# Designing a minibinder against a Psychrobacter cysteine desulfurase

The target is a cysteine desulfurase from Psychrobacter, possibly just one domain of it.

Target sequence: MGNVTNLDDEKWMKQIWNWADKAYIDESIIPRELKKLLELKEINISHNDDIKNIPESIGNLKNLERFILVGTNVKKLPNSIGHLVNLKFLYISYVEKLTDFPESIGNLKNLEHLS

Starting binder sequence: MSFLEVVKAFDKEAPKLKSVEEAREWLTEQFAKMKPKSEEEIERDEKNIDVLLSVYENIKALNQ

Backbone model:
């Protein structure tokens, strides 16, 4: 039980951290410590041309309330976006390659703004 | 007109629309104004409309 939980945490955390490293996302934005990552309420990755995708593991950030990816090269929002049950603000202006939303975005019952 | 331009326009228009049916018609017209489309792109538009209507219902309760 504990080992499976720890292995699952290791896999999704590494996916997020590898993504952040590859896109040169500073640790002040995506912390490289599990406790801080889990407590994260805001991600602002705007105007980063190196961001071309959002990993599915982003859906594990259950406390996230604000997600700002304005002016990135993202082509798709992950299906796990609907797992962000506390999300209130999703800012996607000037994400010019985005052509759809995953159906799960309709699960975001606390969403106050989509821009 | 791009996908996100439709989304931005819908954010402004949605409070003015009287029903889900009216909102669906409005969205259908906006997506129809985009470039000539393949069958796959038309199917994507239909899914996008369903998704936007779902999001609109959630936000409308909070955007007043």

All structures and effects described here are computed by a structure prediction model, and real binding may differ.

## Helices 1 and 3 around target F101

The first mutant combines V51Y and N58E in binder helix 3 and is expected to be a much weaker binder than the starting design. Originally, V51 rests against target F101 and E103, while N58 hydrogen-bonds to the backbone of target G106 and touches target K109. The mutant cannot be placed reliably on the target, so its contacts are unknown. Tyrosine may be too bulky, and glutamate lacks asparagine's hydrogen-bond donor, but the two effects cannot be separated. The starting sequence remains the working design.

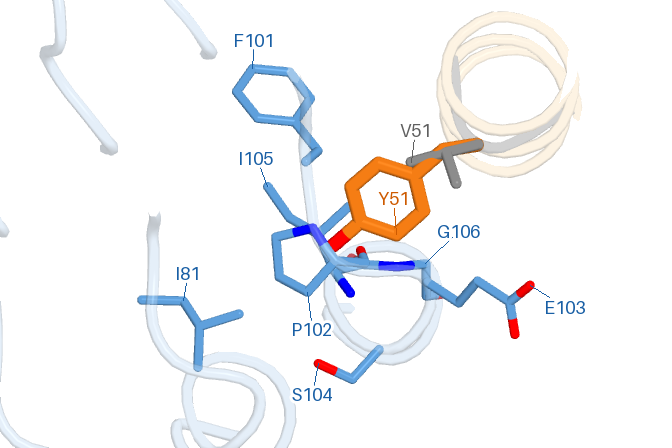
V51Y laid onto the earlier design's pose near target F101, E103 and I105, with the old side chain in gray, the new one in orange and target residues in blue. In every panel, a dashed line is a polar contact in that particular model; the discussion ignores those that don't recur across predictions.

L4T, in helix 1, is predicted to be beneficial. Threonine meets the same nonpolar patch as leucine, formed by target I92, V95 and L98. The gains appear farther along the helix, where binder V7 now reaches target I92 and L114, and binder D11 forms a hydrogen bond to target H113. The shorter side chain probably lets the helix settle more closely. This mutant becomes the working design.

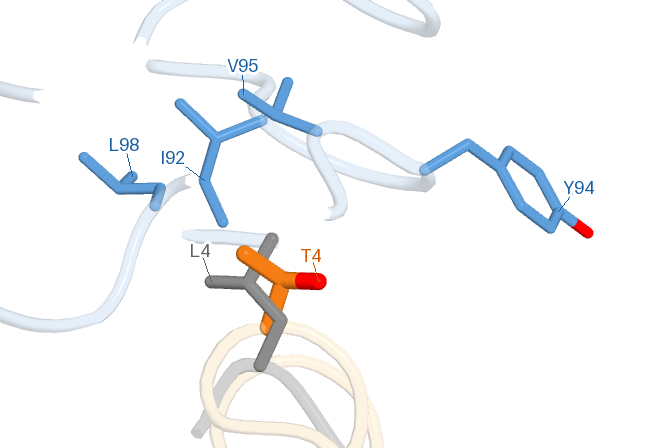
L4T beside target I92, V95 and L98.

Pairing F3K with I59M is predicted to be strongly deleterious. In the working design, F3 lies along the target loop from L98 to F101, and I59 contacts target E112. The mutant has no dependable docked structure. Putting a charge against target L98 and F101 could be costly, although the flexible methionine may also contribute. Neither substitution is kept.

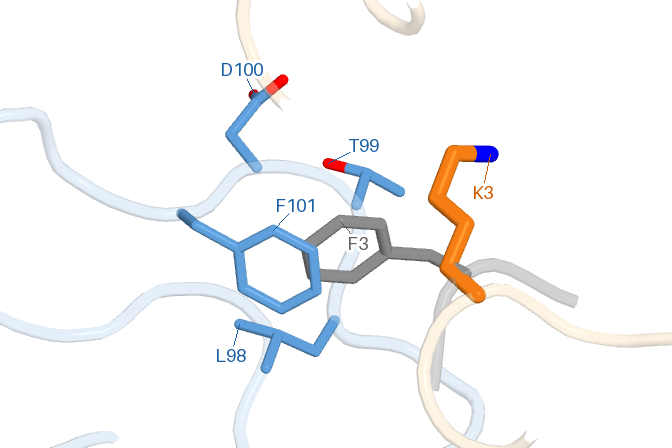
F3K next to target L98, T99, D100 and F101.

## The polar contacts of helix 3, and neighbouring helix 2

With N58H, the design is expected to be a weaker binder. Histidine preserves asparagine's hydrogen bonds to target K109 and the G106 backbone, and also leans on K109. However, binder V51 shifts from target E103 to I105, which suggests that the ring nudges helix 3 out of position. N58 stays.

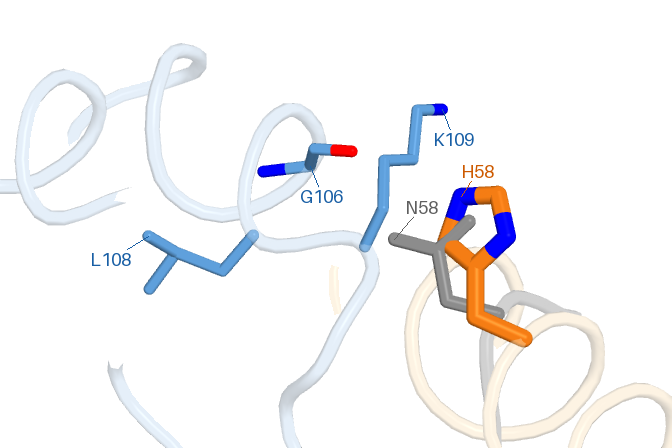
N58H with target G106, L108 and K109.

Near the end of helix 3, L62K is predicted to be neutral. Lysine keeps leucine's contacts with target N110 and E112 and adds a hydrogen bond to N110. At this polar edge, the new bond may only offset the cost of taking the place of water. The working design keeps L62.

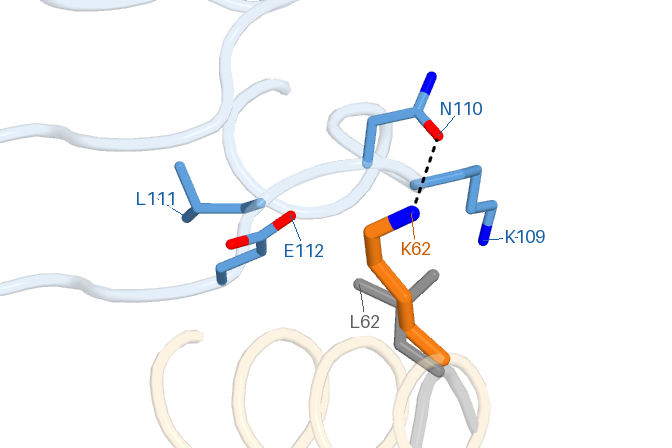
L62K beside target N110 and E112.

The N48R mutant is expected to be a weaker binder. Arginine still hydrogen-bonds to the backbone of target T99, but loses asparagine's contact with target D100, despite their opposite charges. Binder R44 also parts from target T99, and binder V51 from target F101. A long side chain seems to fit poorly this close to the target backbone, and the substitution is dropped.

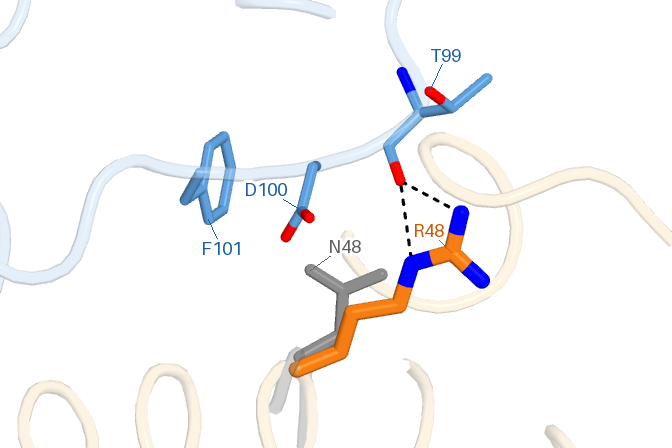
N48R near target T99, D100 and F101.

In helix 2, W26Y is predicted to be beneficial. Neither tryptophan nor tyrosine makes a lasting contact with the target, so the interface does not explain the gain. The smaller ring might alter how the binder's own helices pack. Y26 joins T4 in the working design.

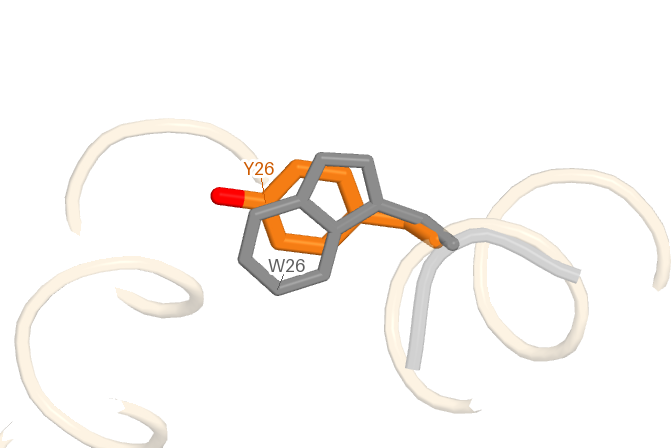
W26Y, with no target residue close enough to be drawn.

For N58Y, the predicted effect is strongly deleterious. Tyrosine retains the hydrogen bond and packing with target K109, but gives up asparagine's bond to the G106 backbone. Binder V51 again moves from target E103 to I105. Both rings tried here thus appear to displace the helix, and the larger one also sacrifices the backbone bond. N58 is retained.

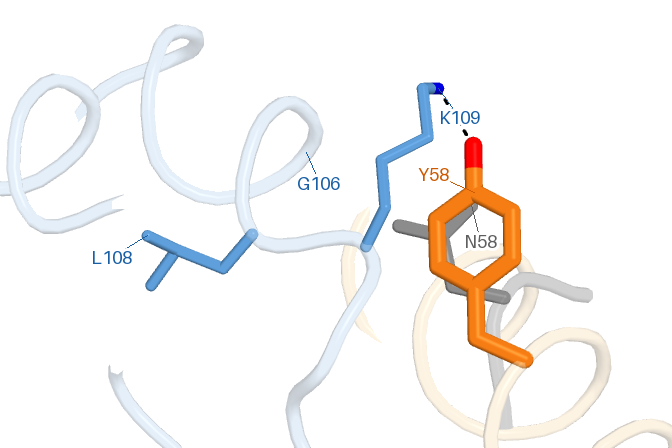
N58Y with target G106, L108 and K109.

## Helix 1 along target I92 and H113

D11V is expected to make a much weaker binder. Aspartate hydrogen-bonds to target H113 and touches L114 and S115 on the same short strand, whereas valine, with no polar side-chain atoms, keeps only the L114 contact. Elsewhere, binder V7 loses target I92, binder V55 loses target L114, and binder N58 switches its backbone partner from target G106 to L108. The bond to H113 may therefore help position the whole binder. D11 stays.

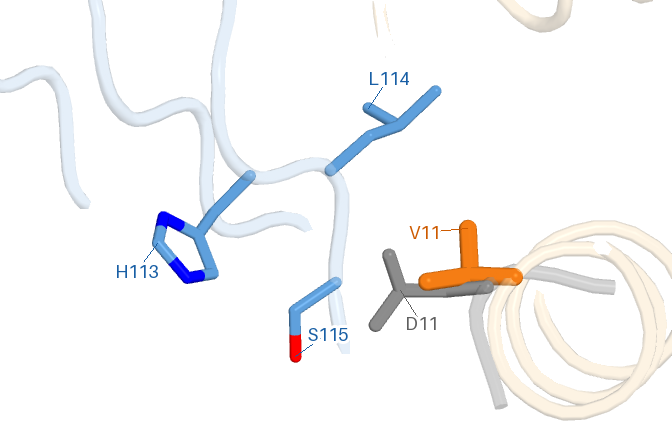
D11V against target H113, L114 and S115.

Together, T4F and R44K are predicted to be strongly deleterious. Phenylalanine leaves threonine's site on target I92, V95 and L98 and lies against target S93, Y94 and E96 instead, as though it cannot fit. In helix 3, lysine keeps arginine's contacts with target T99 and D100 and adds a hydrogen bond to T99, while binder V51 loses target F101. The displaced ring is a plausible cause, but this mutant does not isolate it. Both substitutions are discarded.

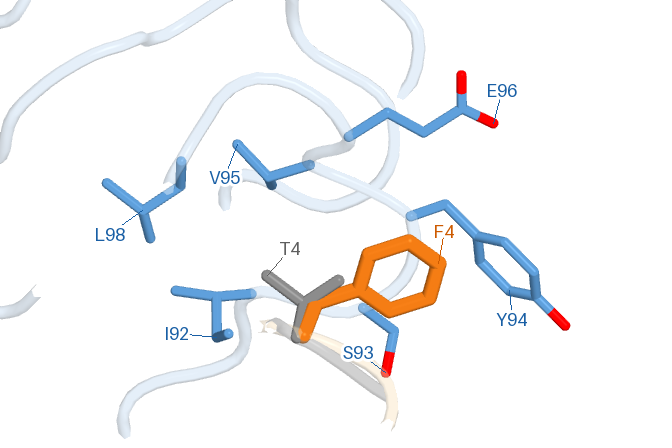
T4F among target I92, S93, Y94, V95, E96 and L98.

The reversion T4L is expected to give a much weaker binder. Leucine touches target I92 and V95 but misses L98, which threonine reaches. The contacts that arrived with threonine also vanish: binder V7 no longer meets target I92 or L114, and binder D11 loses its bond to target H113. This supports the idea that a small residue here lets the rest of helix 1 engage. T4 remains.

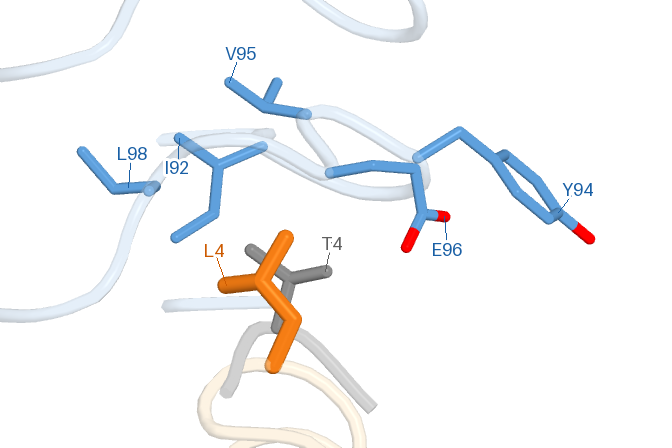
T4L beside target I92, V95 and L98.

## The nonpolar face of helix 3 and its surroundings

I59L is predicted to be deleterious. Both isomers rest on target E112, so the contacts offer no explanation. Isoleucine branches nearer the backbone, a shape that may suit this spot better, and the working design keeps it.

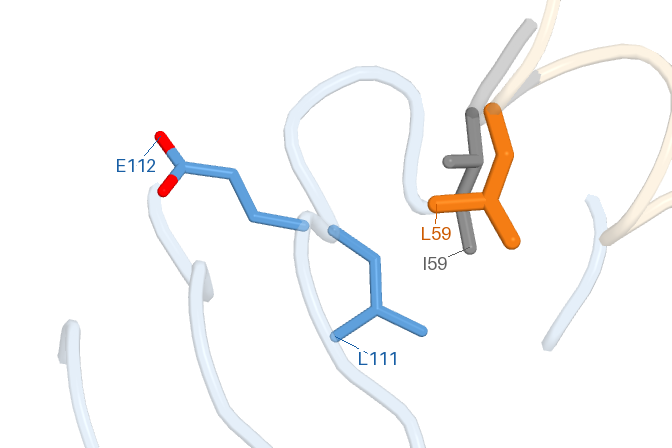
I59L near target L111 and E112.

A mutant carrying R44H and V51I is expected to be a much weaker binder. Histidine still touches target D100 but loses arginine's contact with T99, while isoleucine meets target F101 and E103 just as valine does. Binder V7 also loses target I92, and binder N58 no longer packs against target K109. A shorter, mostly uncharged residue beside acidic D100 could be the problem, though the substitutions are tested only as a pair. The working design is unchanged.

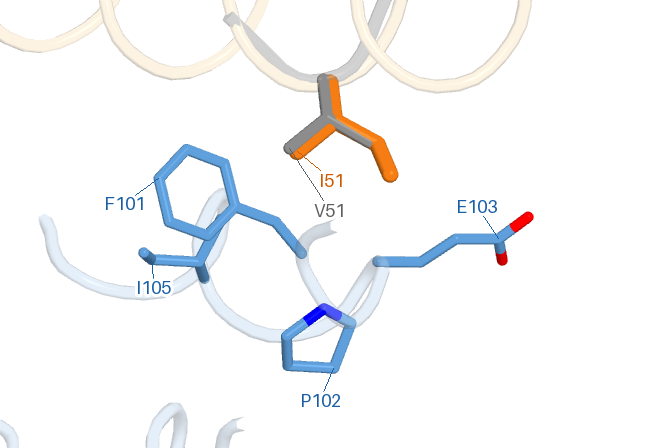
V51I with target F101, P102, E103 and I105.

Enlarging the next residue with L52F is predicted to be deleterious. Phenylalanine contacts target F101, as leucine does, and binder V7 even gains a contact with target S115. No lost contact accounts for the result, although the rigid ring may fit less comfortably. L52 stays.

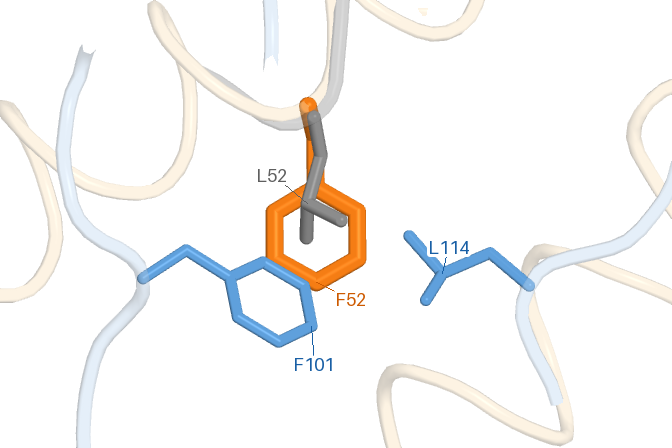
L52F near target F101 and L114.

The combination of K8Q in helix 1 and S54N in helix 3 is predicted to be neutral. Binder K8 only grazes target S93, Y94 and S115, and glutamine brushes S93 and S115. At position 54, serine and asparagine both merely skim target G106. Binder D11 loses its packing with target L114, and binder N58 with target K109, at no evident net cost. These peripheral positions seem to tolerate polar exchanges, and neither substitution is carried forward.

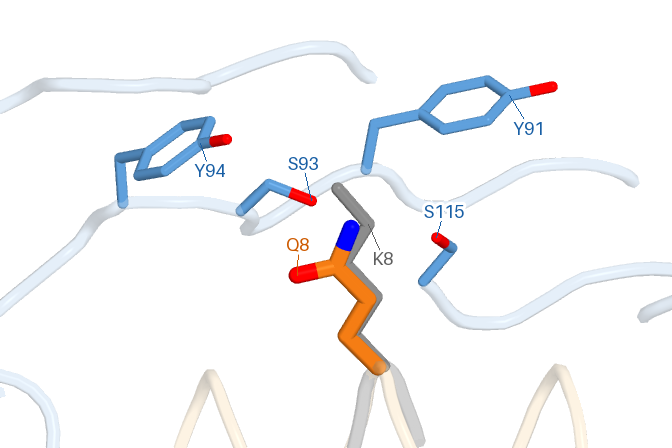
K8Q near target S93, Y94 and S115.

With F3L and V51I together, the design is expected to be a stronger binder. Leucine covers the same target loop as phenylalanine, L98 to F101. Isoleucine keeps valine's contacts with target F101 and E103 and extends to the nonpolar I105. Binder V7 gains target S115, while binder D11 loses target L114 and binder N48 stops packing against target D100. Modest reshaping that preserves nonpolar character plausibly improves the fit. Neither substitution can take sole credit, especially as V51I did not reach I105 when paired with R44H. Both enter the working design.

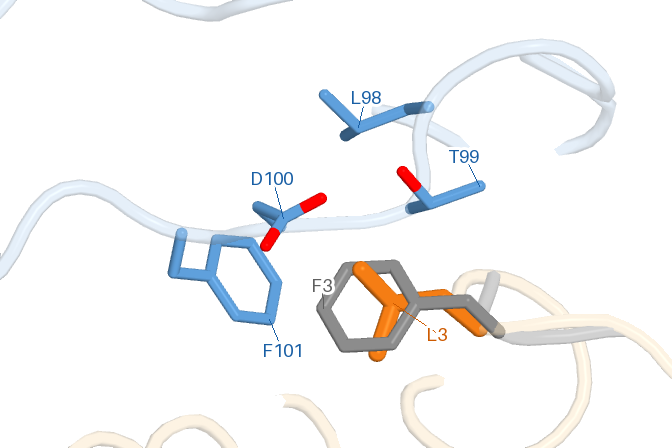
F3L along target L98, T99, D100 and F101.

## The target's I92 loop and C-terminal strand

The T4W and D11L mutant is expected to be a much weaker binder. Tryptophan spreads over target I92 through E96 but loses threonine's contact with L98. Leucine cannot replace aspartate's bond to target H113 and only grazes L114. Binder V7 loses target I92 and S115, and target I105 now meets binder V55 instead of I51. Both added bulk at position 4 and the missing bond could contribute, in line with T4L and D11V. Neither substitution is kept.

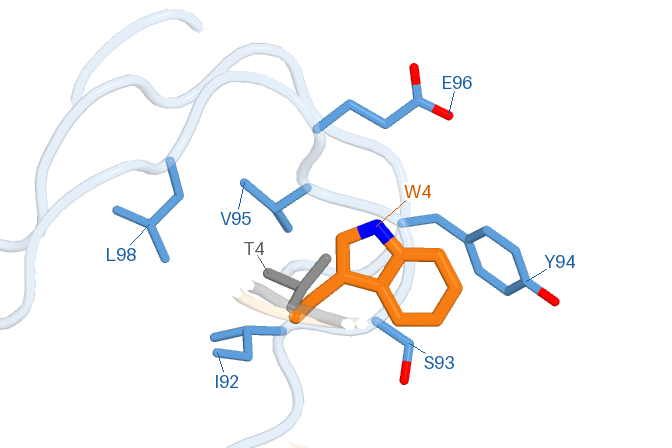
T4W over target I92, S93, Y94, V95, E96 and L98.

D11G is predicted to be strongly deleterious. Glycine makes no sustained contact with the target, so aspartate's bond and packing with H113 disappear, and binder V7 again loses target I92. Glycine may also loosen the helix, but the feature shared with valine and leucine is the missing hydrogen bond. D11 is retained.

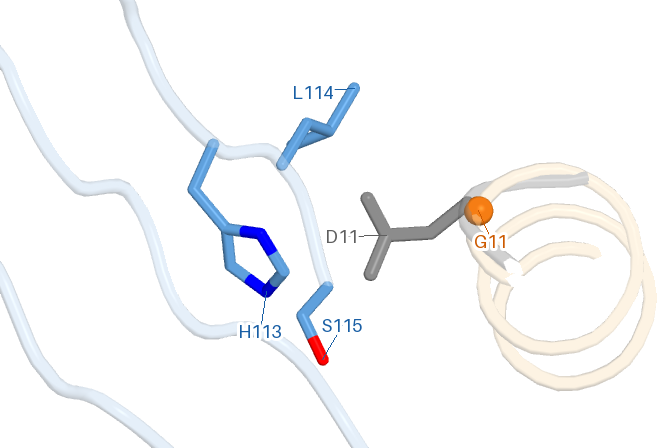
D11G near target H113, L114 and S115.

Tried on the current working design, I59L is predicted to be strongly deleterious, a larger penalty than before. Leucine again touches target E112 just as isoleucine does, leaving the cause unclear. I59 stays.

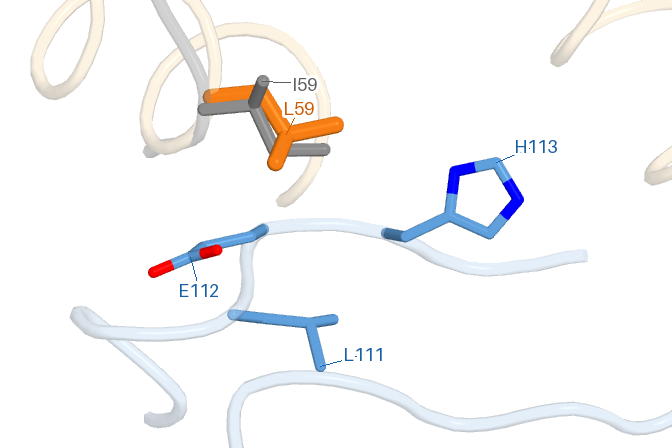
I59L beside target L111, E112 and H113.

## What this target wants from a binder

The best design overall carries F3L, L4T, W26Y and V51I. It has a confidently modelled interface and is expected to be a much stronger binder than the starting design.

Final binder sequence: MSLTEVVKAFDKEAPKLKSVEEAREYLTEQFAKMKPKSEEEIERDEKNIDILLSVYENIKALNQ

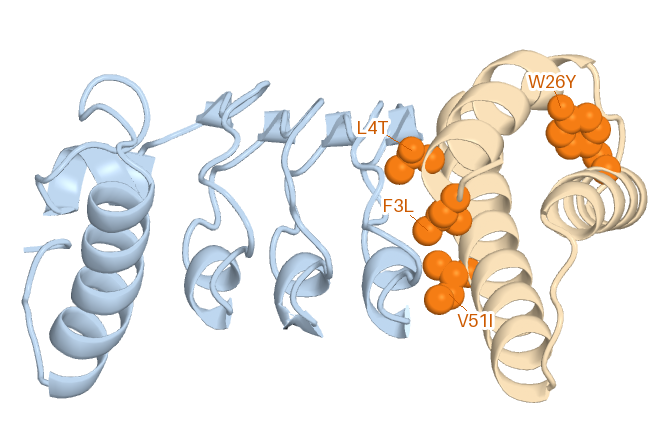
The final complex, with the target in pale blue, the binder in pale orange and side chains that differ from the start as orange spheres.

The predictions favor a nonpolar centre of moderately sized side chains. Binder L3, V7, I51 and L52 surround target F101, with I51 also reaching target I105, and binder V7 and V55 meeting target L114. Position 4 is best kept small, with threonine against target I92, V95 and L98. Isoleucine is preferred to leucine at position 59, and tyrosine to tryptophan at position 26, for reasons the contacts do not reveal.

Around this centre, the predictions favor short polar side chains: binder D11 bonding to target H113, N48 to the backbone of target T99 and F101, and N58 to target K109 and the G106 backbone. Binder R44 is worth keeping beside target T99 and D100, although it was never changed alone. Positions 8, 54 and 62 appear more tolerant of polar substitutions.

The changes predicted to be worth avoiding are extra bulk at position 4, rings at 52 or 58, arginine at 48, and any residue at 11 that gives up the bond to target H113. Lysine at 3 and tyrosine at 51 are also suspect, though each was seen only alongside another substitution.